Researcher: What surface does this minibinder cover on its target, a putative endoribonuclease L-PSP from Lactobacillales?

Modeller: It lies across helices and neighbouring loops, where an isoleucine and two tyrosines offer nonpolar packing among polar and charged side chains. The binder has 66 residues and meets this surface with two helices.

Researcher: The target sequence is: MTNKMINSAQAPATVGPYSHSVLAGNTLYISGQLGLDPQSGEMKTTVEEQAKQAFINLGSILKEVEMTYDNVVKTTVFLQHMSDFSKINEIYGNYFSEVLPARSCVEVAKLPKDGLFEIEAVAVKG

The starting binder is: DELKKKLHKELSIAWFGFMEKMNDALDAVDDSGLSEEEKRELRRALKRRTNAYIRSSSKASKLIDQ

Computed backbone of the complex, before any changes:
Amino acid sequence: MTNKMINSAQAPATVGPYSHSVLAGNTLYISGQLGLDPQSGEMKTTVEEQAKQAFINLGSILKEVEMTYDNVVKTTVFLQHMSDFSKINEIYGNYFSEVLPARSCVEVAKLPKDGLFEIEAVAVKG
Amino acid sequence: DELKKKLHKELSIAWFGFMEKMNDALDAVDDSGLSEEEKRELRRALKRRTNAYIRSSSKASKLIDQ
Repeated sequence: MTNKMINSAQAPATVGPYSHSVLAGNTLYISGQLGLDPQSGEMKTTVEEQAKQAFINLGSILKEVEMTYDNVVKTTVFLQHMSDFSKINEIYGNYFSEVLPARSCVEVAKLPKDGLFEIEAVAVKG
Repeated sequence: DELKKKLHKELSIAWFGFMEKMNDALDAVDDSGLSEEEKRELRRALKRRTNAYIRSSSKASKLIDQ
């Protein structure tokens, strides 16, 4: 059984030596998603807009393997400012309905492209 | 090949539009004067619709690529 790179034309283009995701068996390992508009490549302005866009980008990748947000079992949320946690928590909760993923949330010194929000995820089919 | 490109382009536009409007709907629920229980119920319904859309969009993409 061979690991498969899974990329989506509906998510921002990768800008380095990584894939959007790798499918290993029934488990999809998804790279950190920023609030970048997938067509223009521009970062959304507010942390709210960045989070919403990052979730859309995550959804685009999940669609490539016939998964939904309900297949996500683990997330890591990276924030530029922990003071945004409450606001991000509201947006985050709009995408998970039945099974809430295990989660870490951390504040970081800097995100790529001066982002305010980044999310990486692991999803499992089955 | 030109048909596949057109269909995938239109499906991408539809996906982005759907998510934008779904996010607008969720904001409207959050900003409403509804009770917290009513808000939870509406959010759950909207989340279920989003996942259903994703499943049908994935099936359409798969058929296009056949």

How are mutations judged?

Modeller: Nothing is measured in a lab: every structure and outcome is a computed prediction. Each candidate is compared with the reference, the best design so far.

Researcher: Suppose W15Y and K47T go into the starting binder. What happens to binding?

Modeller: It is predicted to weaken. Y15 still covers the target's I56, G59 and K63. T47 trades lysine's hydrogen bonds to the target backbone at G93 and F96 for one at N94. Either mutation could be responsible, and neither is carried forward.

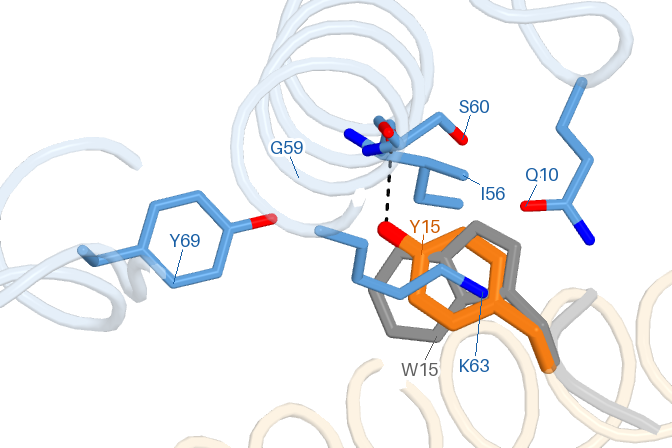
W15Y near target I56, G59, S60 and K63, with the old side chain gray, the new one orange and target residues blue. In every panel, a dashed line is a polar contact in that particular model; only those that persist from model to model count as bonds in the text.

Researcher: Any binding benefit from I54F?

Modeller: None; it is a large predicted liability. On helix 2, I54 rests against the target's K63, T68 and Y69. Phenylalanine also reaches target G59, but the binder's T50 and R55 lose their packing, which suggests the ring is too bulky here.

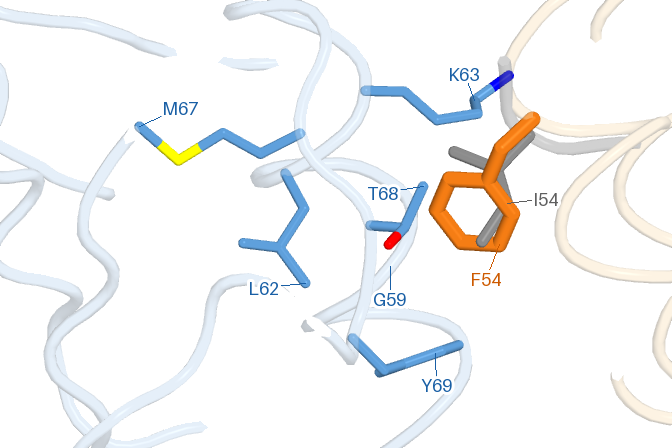
I54F among target G59, K63, T68 and Y69.

Researcher: Would you keep or drop a candidate with R55A and K62I?

Modeller: Drop it; predicted binding suffers. Alanine hardly reaches the target's T68, where arginine packs. I62 still touches the target's E66 but cannot form lysine's salt bridge. Both losses may contribute.

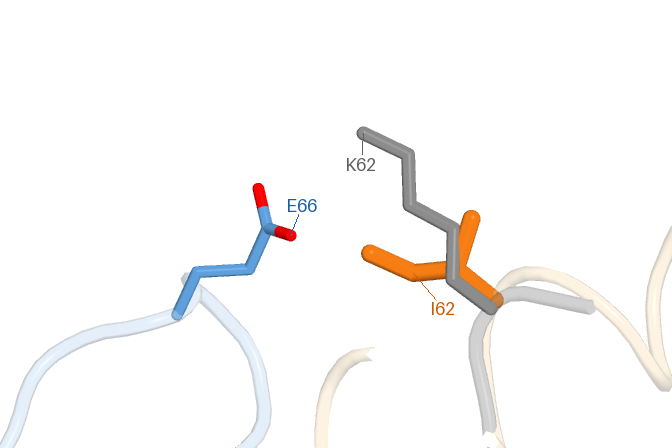
K62I beside target E66.

Researcher: With S12Y and S58W, would the binder hold on more firmly?

Modeller: No, far less firmly in the prediction. The serines' hydrogen bonds to the target's Q10 and K63 backbone disappear. Y12 lies against target Q10, P38 and Q39 while the binder's F16 loses those same contacts, so one ring seems to displace the other.

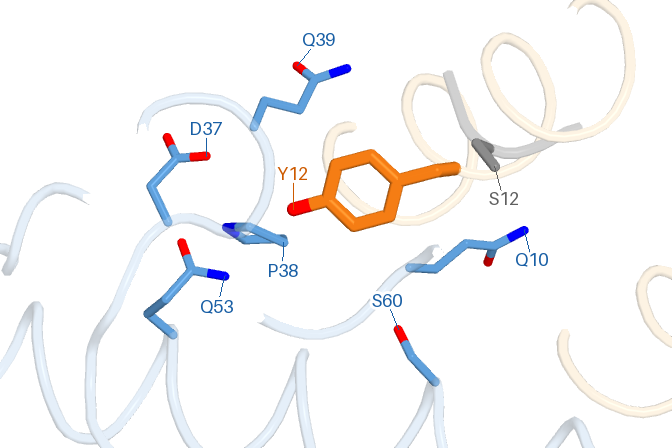
S12Y near target Q10, P38 and Q39.

Researcher: Should I expect R48D to leave binding intact or change it?

Modeller: Expect it to stay about the same. R48 has no lasting contact in this reference, and aspartate only grazes the target's S97, which may explain why reversing the charge matters so little. R48 stays.

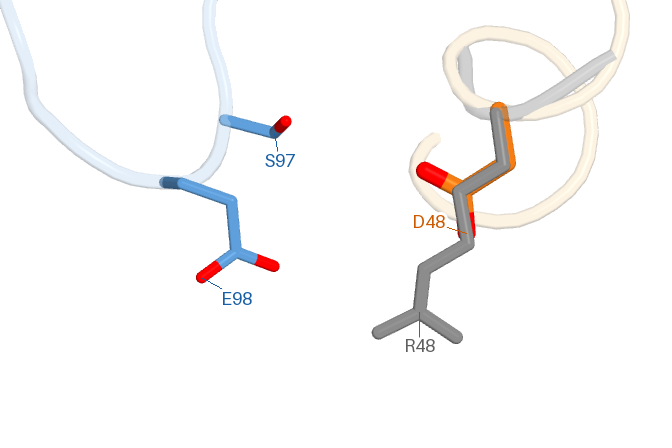
R48D near target S97 and E98.

Researcher: Suppose I54P and S58D are introduced. What happens?

Modeller: Predicted binding weakens sharply. No reliable bound arrangement emerges, so there are no new contacts to interpret. Proline may disrupt helix 2, and aspartate may be repelled by the target's E66, which the binder's S58 touches.

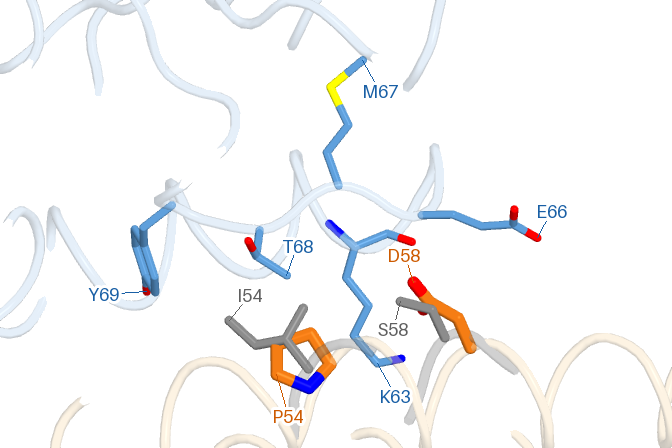
I54P and S58D with target K63, E66, T68 and Y69.

Researcher: Is there any benefit from F16D with S57D?

Modeller: None; the computed penalty is large. D57 forms a salt bridge with the target's K63, but D16 gives up the ring's packing against target Q10, P38, Q39 and I56. The binder's S12 also loses its hydrogen bond. Those losses probably outweigh the new charge pair.

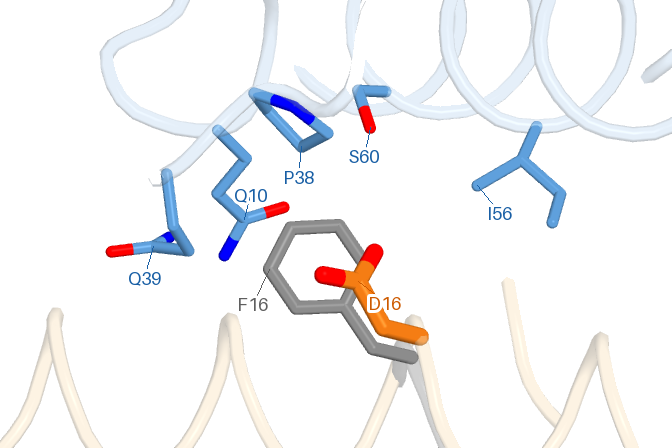
F16D near target Q10, P38, Q39 and I56.

Researcher: Keep or drop L26F with R43I?

Modeller: Keep it; predicted binding improves, making this the reference. F26 lies against the target's N94, as leucine does, while I43 only brushes target G93 and N94. The binder's W15 gains contact with target Q10. The larger ring may cover more surface, but these small changes don't clearly explain the gain or assign it to either mutation.

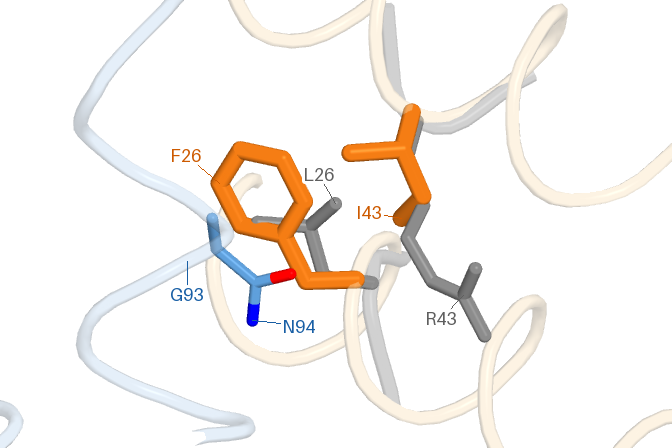
L26F and R43I near target G93 and N94.

Researcher: Would M19L with S58N give a firmer hold?

Modeller: No, the modelled hold is looser. Methionine spans the target's I56 and Y95, whereas the shorter, branched leucine reaches only I56. N58 keeps the hydrogen bond to the target's K63 backbone but leaves its E66. The binder's W15 also loses contacts, so poorer packing is a plausible cause.

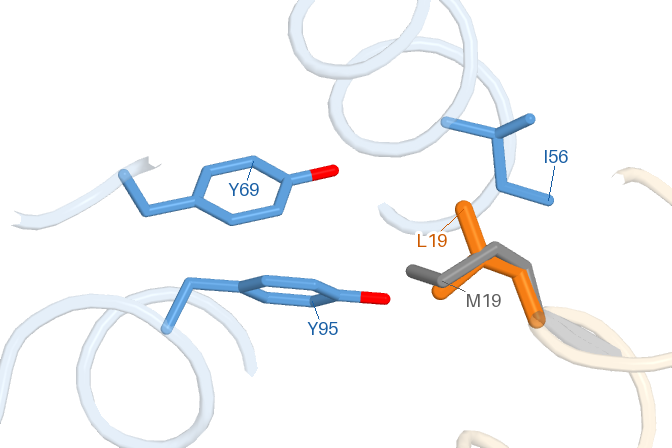
M19L with target I56, Y69 and Y95.

Researcher: Should D30E change binding or leave it intact?

Modeller: Leave it intact, by the prediction. Either acid on helix 1 sits against the target's negatively charged E90, so the extra length presumably leaves the repulsion in place. The reference is unchanged.

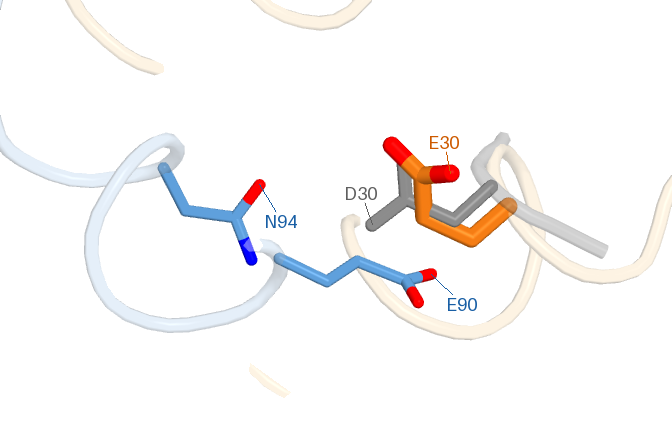
D30E beside target E90 and N94.

Researcher: Suppose the mutation is D30H instead. What then?

Modeller: Binding is predicted to improve, and H30 joins the reference. Histidine still touches the target's E90, without the like charge, and adds a hydrogen bond to its N94. Both could help, even though the binder's K62 loses its salt bridge.

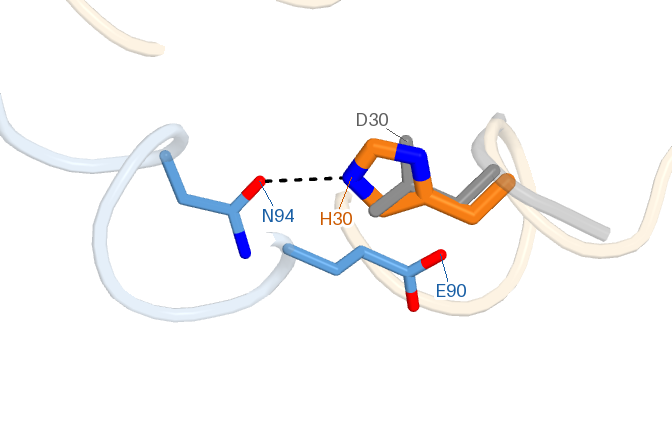
D30H beside target E90 and N94.

Researcher: Any benefit from F26L with I54W?

Modeller: None; this is a severe predicted liability. The binder's placement is too uncertain to read contacts from. Position 26 merely regains its starting leucine, so I suspect crowding by tryptophan, in line with I54F, though the pair doesn't isolate it.

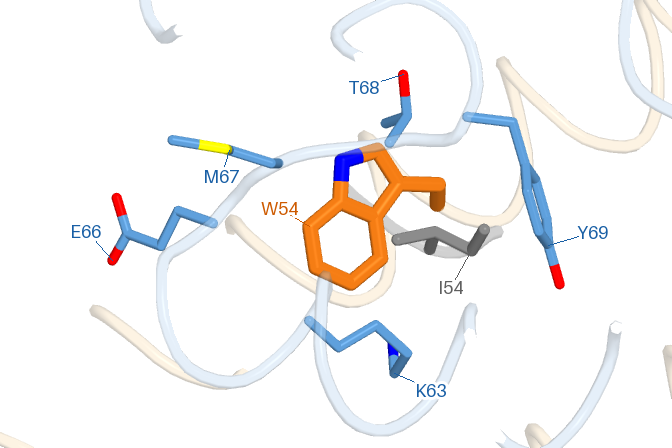
I54W with target K63, T68 and Y69.

Researcher: Would you keep R55K with K62Y?

Modeller: Either way; predicted binding hardly shifts, so the reference stands. K55 preserves the packing against the target's T68, while Y62 lets go of its E66. That contact near the binder's end appears dispensable in this reference.

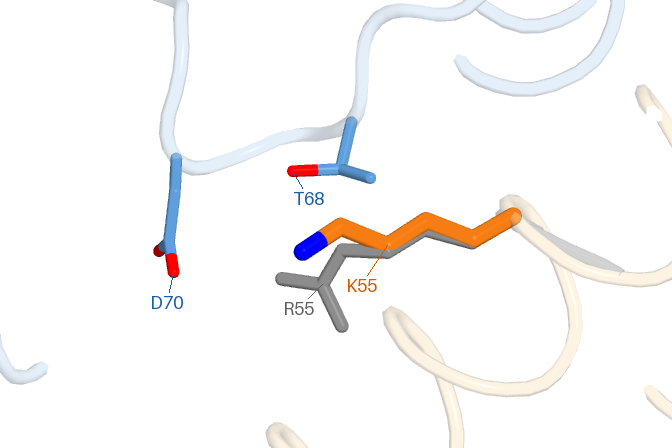
R55K near target T68 and D70.

Researcher: Would H30Q make the binder hold more firmly?

Modeller: No, about as firmly in the model, and H30 stays. Glutamine also touches the target's E90 and hydrogen-bonds to its N94. This suggests the position suits a neutral polar side chain, with or without a ring.

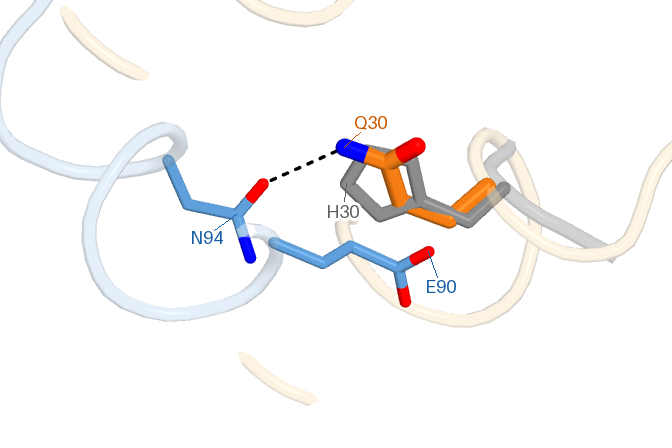
H30Q beside target E90 and N94.

Researcher: Should I expect W15P with S58D to leave binding intact?

Modeller: Expect a large change for the worse. Both positions lose steady contact and the binder shifts, with its S12 and F16 losing interactions too. Proline removes a broad ring and may distort helix 1, while aspartate may be repelled by the target's E66.

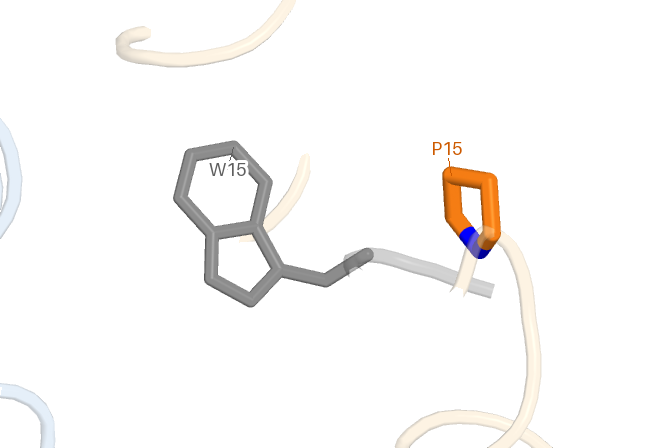
W15P, with the old binder laid onto the new pose and no target residue close enough to draw.

Researcher: Suppose W15Y goes in alone. What happens?

Modeller: Little change is predicted, and W15 stays. Tyrosine loses the target's Q10 but covers its I56, G59, S60 and K63, with hydrogen bonds to the backbone. Either ring seems to serve. That points toward K47T in the earlier pairing, although the reference has since changed.

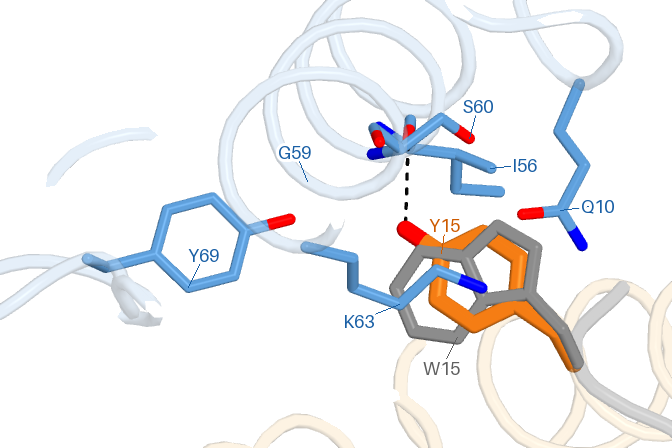
W15Y near target I56, G59, S60 and K63.

Researcher: Any binding benefit from A14P with H30E?

Modeller: None; predicted binding falls steeply. E30 loses the hydrogen bond to the target's N94 and puts negative charge back beside its E90. Position 14 makes no lasting contact with either side chain, so any harm from proline probably comes through distorting helix 1.

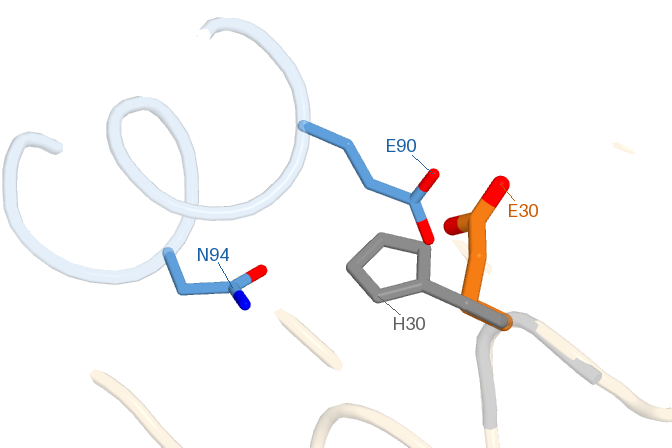
H30E beside target E90 and N94.

Researcher: Keep or drop L11E with K47L?

Modeller: Keep it; modelled binding improves, and it becomes the reference. Both old side chains only skim the target by this stage. E11 hydrogen-bonds to the target's Q10 and forms a salt bridge with its K63. L47 settles against target Y69 and Y95, whose rings plausibly suit a nonpolar partner. The binder's I43, R44 and N51 gain contacts too. Neither mutation can take sole credit.

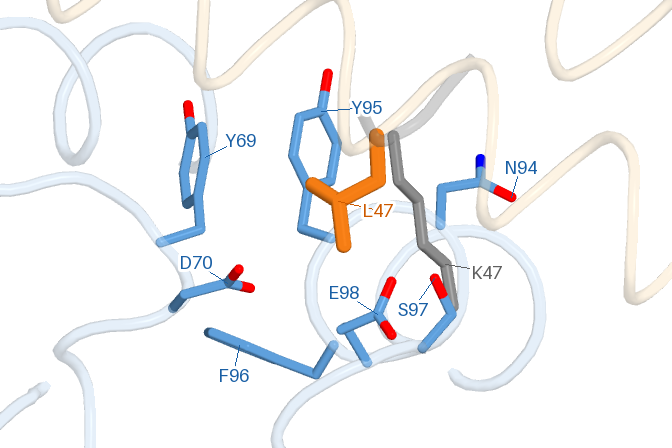
K47L with target Y69, N94, Y95, F96 and S97.

Researcher: Would F16W tighten the hold?

Modeller: No, the predicted hold is about the same, so F16 stays. Tryptophan adds a hydrogen bond to the target's Q10 backbone, but binder positions 15 and 16 both lose packing against target I56. The gain and losses may cancel.

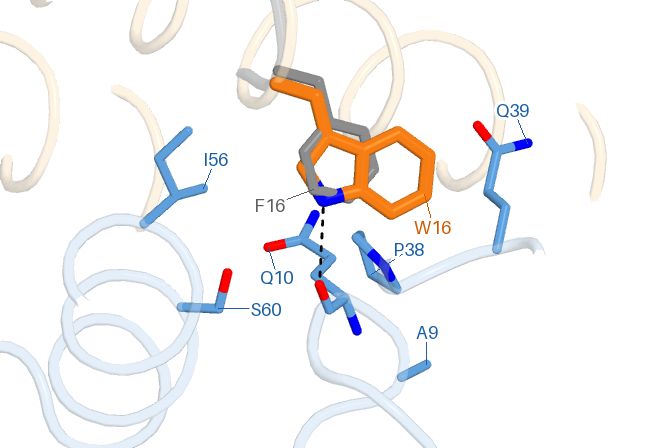
F16W near target Q10, P38, Q39 and I56.

Researcher: Which design comes out best overall?

Modeller: The one carrying L11E, L26F, D30H, R43I and K47L. It is predicted to bind far better than the start, with a confidently modelled interface.

Its sequence is: DELKKKLHKEESIAWFGFMEKMNDAFDAVHDSGLSEEEKRELIRALLRRTNAYIRSSSKASKLIDQ

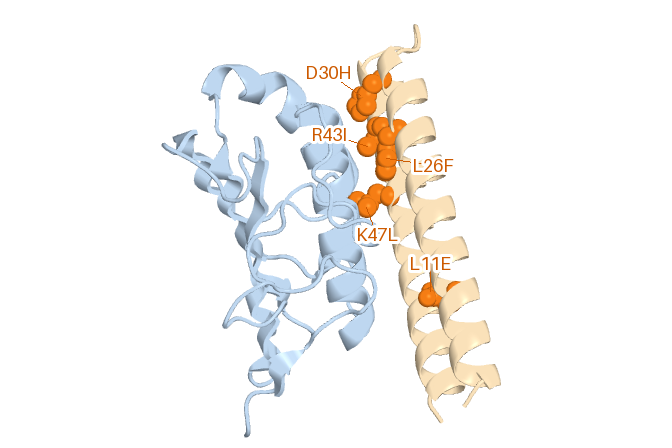
The whole final complex, with the target pale blue, the binder pale orange and side chains that differ from the start as orange spheres.

Researcher: So what does this target want from a binder?

Modeller: The predictions favor a closely fitted nonpolar centre. On helix 1, that means tryptophan or tyrosine at 15 over the target's I56 to K63 stretch, and phenylalanine or tryptophan at 16 by its Q10 and P38. Methionine at 19 reaches the target's tyrosines. On helix 2, they favor isoleucine at 54 against target Y69 and leucine at 47 against target Y69 and Y95, though the evidence for 19 and 47 comes from paired mutations.

Around that centre, they favor matched polar groups, most clearly histidine or glutamine at 30 beside the target's E90 and N94. With less certainty, they support glutamate at 11 facing target K63, small hydrogen-bonding serines at 12 and 58, a long side chain at 55, and the binder's F26 and I43 together.

They disfavor an acid at 30 and a bulky ring at 54. Candidates that put proline in either helix, strip the ring from 15 or 16, or replace both serines with large aromatics are all predicted to bind far worse.